Editing a minibinder against a Mycena Y3-like protein

The target was a glycan binding protein Y3-like domain-containing protein from Mycena, possibly a single domain of it: MVYKVNNPYLSDRFCALTNSFCQSFALNLAALALLITPSLGQLDTVCNPGGTMGSCADFITTFCTSIASEVIAPGDSAQRCFTASTATLKCDFTALNTHNVSNSISVTNCENALTSVNATCPLGGWGQVSGAPFRFFGDPNTGPCGGSCGN

The starting design was a minibinder of 67 residues: QYLNYDGKIFPFRVKDKNGKLRTVIVFIDKEKKIVTVESSGFDSSIEEIVKQIAKEFDVEEVIIKPL

This is the structural model for those sequences.
């Protein structure tokens, strides 16, 4: 079903989305609402589409606390690896500074993001509190730490 | 080593042309022969690393985007 809206205050940009719109509409309040609604407090989670199934939950707090005092340069990261007691599973964690200012992680954000990854991403992935500087990766892999790449 | 990362989103640390450490996020799709690289900065040194990844995984397309 095709809807036609005749509003003389619609902008040219919205008219491009539907051939039926006219120009110039006053949605300044709607645009302002979009600016204030989306970002803060949301946790973005992206799952790996492939890889090794496993849970890294046992190491999340250890990871987050182990890097809490590090000052991480813009576009760089802190990384750690943890070997499960059976040595058949390892967990690779990364905290990446996505901003242009040196910073340290929030332990709360680190734990919340990685808990969400563990709960929703059986093959690992990353999480980030929207607008916060750090992206946190949790990645279950085969084998013990230090097995293949060196470093 | 990169062969173990098909279908994964992998962050790894590289040096840029000024010797500064950056972390790039690499995603390799061997079925589509595409590698996607996210970085906060991109220069000729990082480009050479990306080309070596593309050659190792025999990809046909490299997509570069800001972090």

The site was a face of target strands bordered by loops. Binder P11, T23 and I25 lay across the strands, among target T94, L96 and F137, while binder G7 to I9 followed the target loop from N48 to G51. Binder K8, R13 and E38 formed salt bridges with target D139, D76 and R135, respectively.

All structures and effects here were computed rather than measured, by comparing how a model rated each predicted interface. Each trial edited the incumbent, the best design up to that point.

The first trial was T23N, in the binder's second strand. The threonine made a backbone hydrogen bond with target G75, hydrogen-bonded to D76 and S77, and rested against L96. The variant came out far behind in the prediction, and the model could not place it with confidence. Asparagine is also polar, but it lacks the methyl group and beta branch that probably let threonine serve both a strand and a partly nonpolar site.

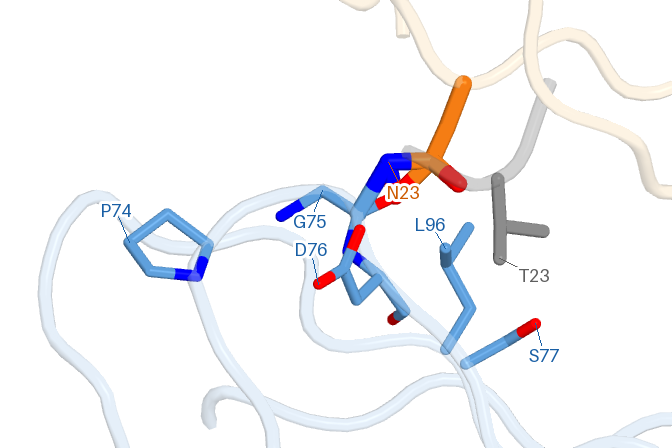
T23N beside target P74, G75, D76, S77 and L96, with the old side chain gray, the new one orange and target residues blue. Each close-up shows one of several predicted models, with close polar atoms joined by dashes; the text goes by what most predictions agree on, which may be fewer bonds.

Next came E60V, at a binder loop residue with no consistent contact with the target. The edit was predicted to be harmful. Valine made no lasting contact either, yet the pose shifted. The contacts did not explain the loss, though trading a charge for a nonpolar branch may have disturbed the binder's own loop.

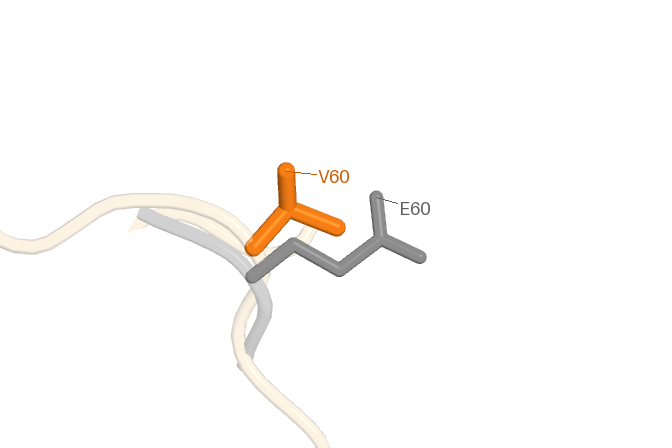
E60V, with no target residue near enough to draw.

V59A shortened the neighboring loop residue, which likewise had no regular partner on the target. By the model, this variant was less likely to bind. Alanine stayed clear of the target and the pose again moved, so any cause was probably indirect, perhaps looser packing within the binder.

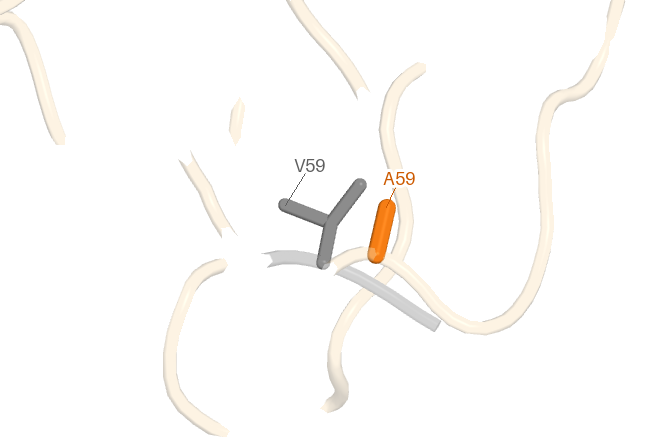
V59A, with no target residue in drawing range.

L67P changed the binder's C-terminal residue, which leaned against target L96 and T98. The prediction put it well behind the incumbent, with no reliable pose. Proline has less reach than leucine and constrains the backbone, so it plausibly could not cover the same patch.

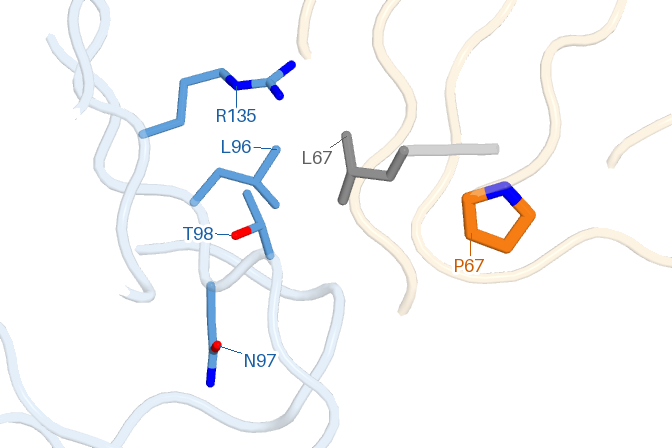
L67P laid onto the earlier design's pose, with target L96, N97, T98 and R135.

S39D put a negative charge in the binder's third strand, where serine had no stable contact with the target. The edit was predicted to be advantageous, and it became part of the incumbent. The aspartate had no steady partner either, but the pose shifted and brought binder F42 against target P74, T98 and H99. Binder P11 lost its backbone hydrogen bond to target Q79, and binder T23 lost its hydrogen bond to target D76. The new aromatic contact may have outweighed those losses, although how the aspartate encouraged it was unclear.

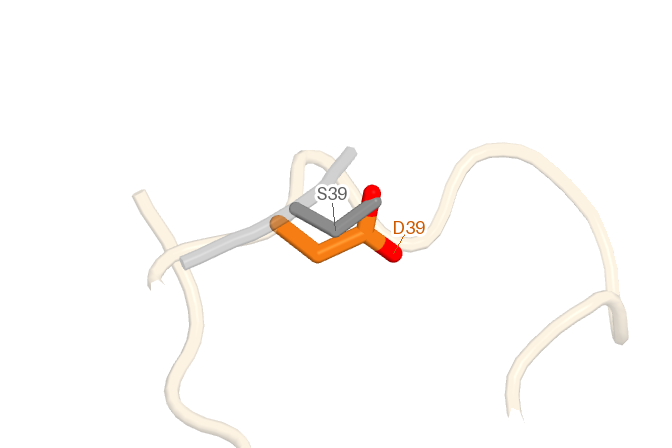
S39D, with no target residue close enough to show.

On that background, I9V removed one carbon from a binder loop residue whose backbone hydrogen-bonded to target N48. Small as it was, the edit was predicted to be very damaging, and the binder's placement became uncertain. Valine can make the same backbone bond, so that contact alone did not account for the result. Isoleucine's extra bulk may have helped to seat the loop.

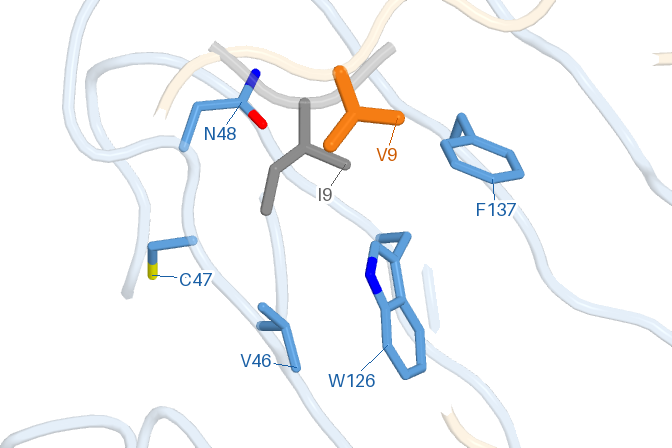
I9V among target V46, C47, N48, W126 and F137.

R13T replaced an arginine in the binder's first strand that formed a salt bridge with target D76 and hydrogen-bonded to the backbone of S77. The model judged the variant much less likely to bind and gave no trustworthy pose. Threonine suits a strand, but it is short and neutral, and presumably could replace neither interaction.

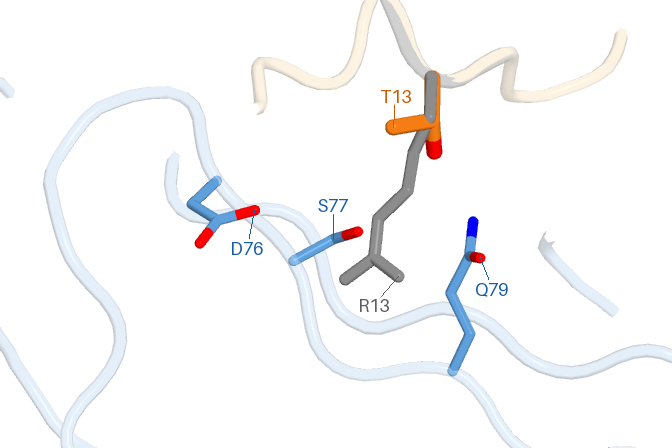
R13T laid onto the earlier design's pose, with target D76, S77 and Q79.

E38F exchanged the third-strand glutamate, the salt-bridge partner of target R135, for an aromatic ring. This came out far behind in the prediction, without a dependable arrangement of the chains. A ring can stack on arginine, but here the complementary charge seemed to matter more.

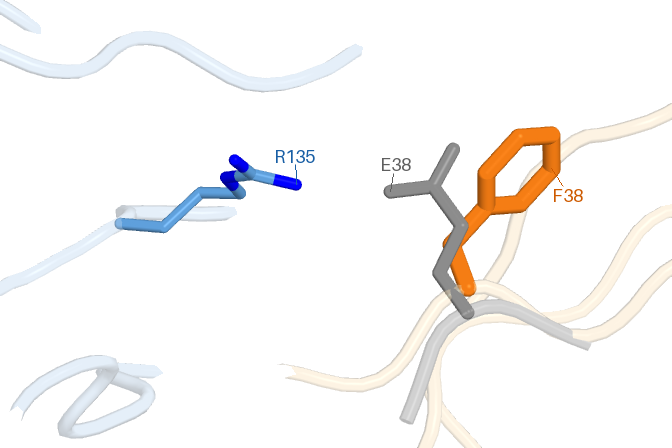
E38F laid onto the earlier design's pose, with target R135.

F42Y added a hydroxyl to the binder loop phenylalanine, which in the incumbent nestled against target P74, G75, T98, H99 and N100. The edit was predicted to be very harmful. The pose shifted and tyrosine kept no steady hold on the target. Binder I9 touched target W126 and binder P11 hydrogen-bonded to target Q79, as in the starting design, but these did not compensate. The niche may have had no room or partner for the hydroxyl.

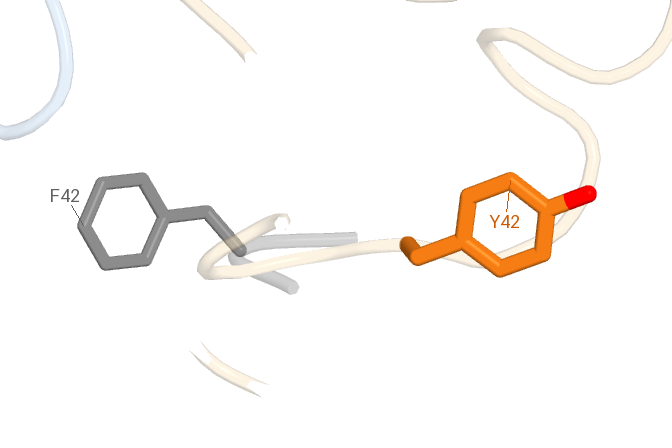
F42Y, with the old binder laid onto the new pose and no target residue near enough to draw.

F27N put a small amide in place of the second-strand ring that lay against target P49. By the model, binding became much less likely. Asparagine made no consistent contact with the target. Aromatic faces pack well against proline, and losing that nonpolar surface was a likely cause.

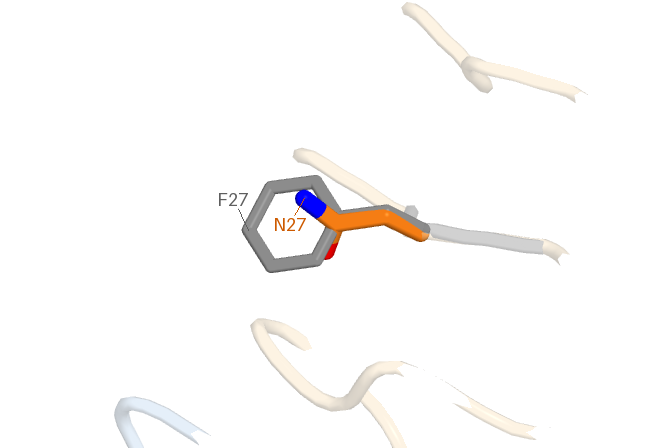
F27N, with the old binder laid onto the new pose and no target residue in drawing range.

P11I altered the first-strand proline that sat against target T94 and F137. The variant fell far behind the incumbent in the prediction, and the model settled on no convincing pose. Isoleucine is nonpolar too, which suggested that proline's compact shape or backbone restraint was what counted.

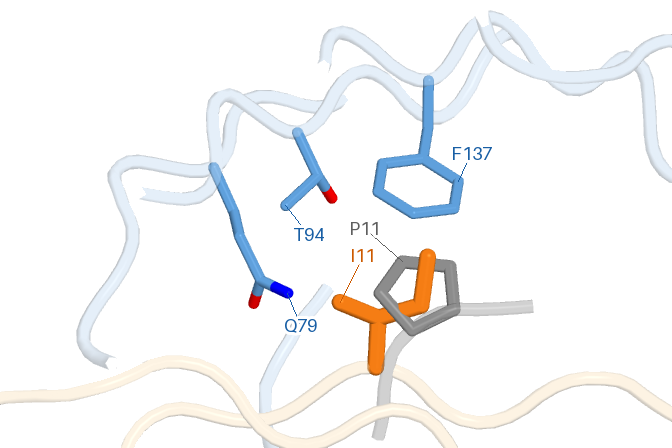
P11I laid onto the earlier design's pose, with target Q79, T94 and F137.

F42L tried an aliphatic side chain in place of the ring held by target P74, G75 and T98 to N100. It was predicted to be harmful, though less so than tyrosine. The pose moved, and leucine also had no lasting contact. Together, the two variants suggested a niche that favored a flat ring without a polar tip.

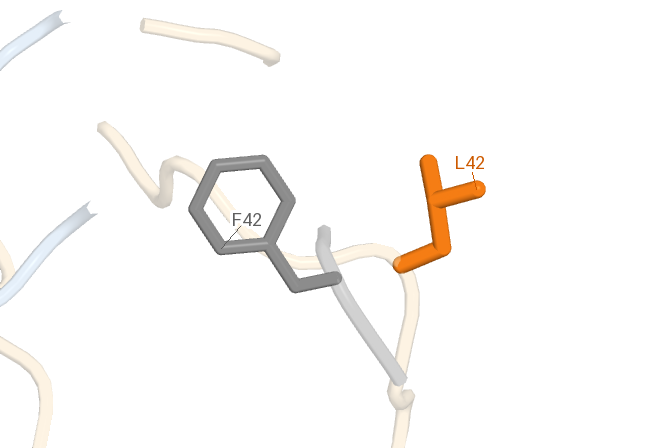
F42L, with the old binder laid onto the new pose and no target residue close enough to show.

F27K offered a long, positively charged side chain where phenylalanine met target P49. The predicted effect was severely damaging, and the pose could not be trusted. Like asparagine, lysine lacked a broad nonpolar face, which fitted the idea that the target proline needed one.

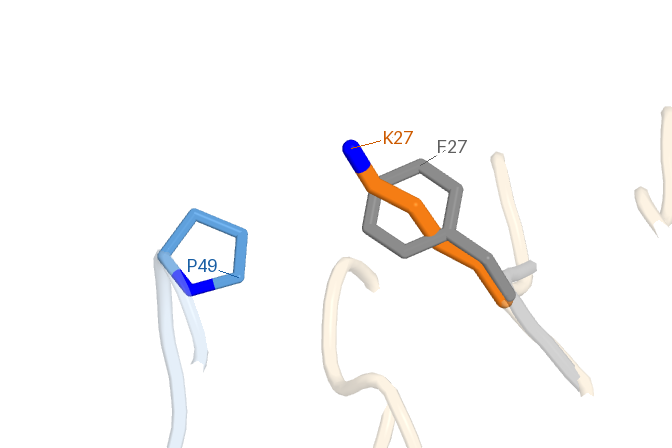
F27K laid onto the earlier design's pose, with target P49.

P11L placed leucine at the binder proline's contact with target T94 and F137. This variant was far less likely to bind, by the model, and had no well-defined placement. Leucine and isoleucine branch differently but fared alike, so added bulk or the loss of the proline ring was the likelier explanation.

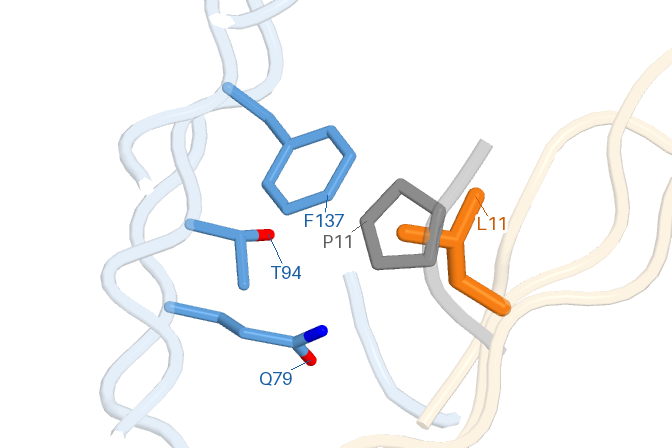
P11L laid onto the earlier design's pose, with target Q79, T94 and F137.

R22A trimmed a second-strand arginine that only grazed target G75. It came out a long way behind in the prediction, and the model was unsure where the binder belonged. So faint a contact did not explain this. The arginine may have supported the strand carrying binder T23, or contributed through its charge.

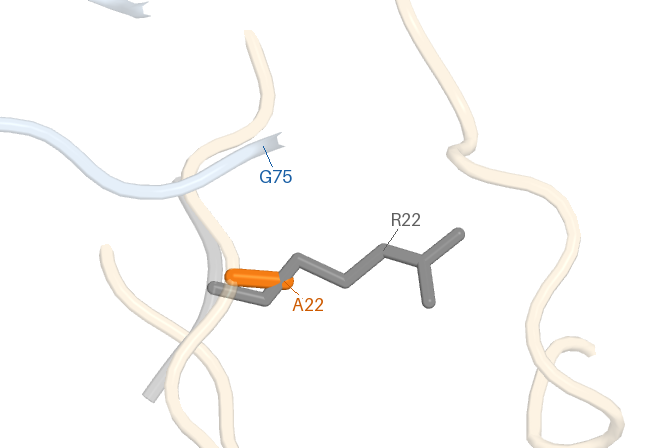
R22A laid onto the earlier design's pose, with target G75.

F10A removed a first-strand ring that had no regular contact with the target. The edit was predicted to be helpful, and it joined the incumbent. Alanine made no steady contact itself, but the pose shifted and binder K8 now lay snugly against its salt-bridge partner, target D139. Removing bulk may have let this stretch of the binder settle closer.

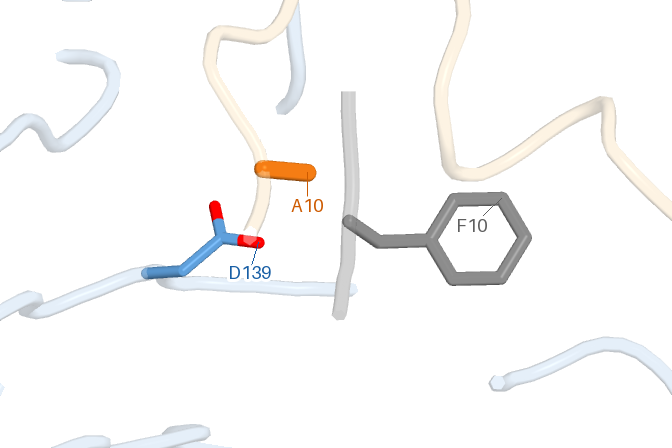
F10A beside target D139.

The best design overall carried S39D and F10A. It came out far ahead of the start in the prediction, with a confidently modelled interface: QYLNYDGKIAPFRVKDKNGKLRTVIVFIDKEKKIVTVEDSGFDSSIEEIVKQIAKEFDVEEVIIKPL

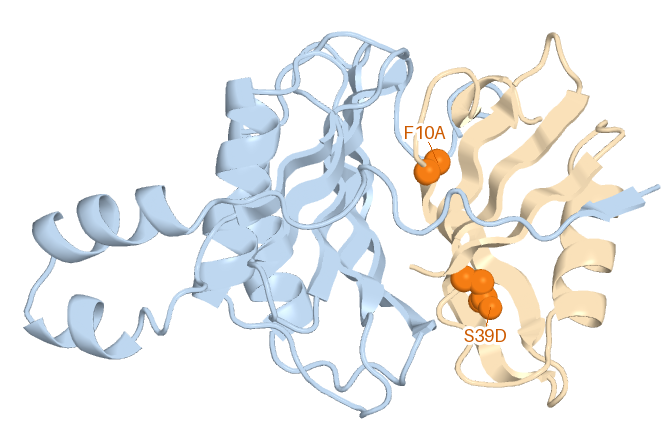
The final complex, with the target pale blue, the binder pale orange and side chains that differ from the start as orange spheres.

So what did this target want from a binder? Across the target strands, the predictions favored a compact proline at binder position 11 against T94 and F137, and threonine at 23 beside G75, S77 and L96. They favored phenylalanine at 27 against target P49 and at 42 among target P74 and T98 to N100, along with isoleucine at 9 and leucine at 67. Complementary charge also seemed important, with binder R13 facing target D76 and binder E38 facing target R135. Binder G7, K8 and I25 contributed contacts too, but were never varied.

The predictions argued against polar replacements for the contacting rings, larger aliphatic residues at 11 and the loss of either tested salt bridge. They also favored keeping binder R22, V59 and E60, despite little or no contact. Both predicted gains, aspartate at 39 and alanine at 10, came at positions without steady contact of their own, and appeared to work by changing how the rest of the binder met the target.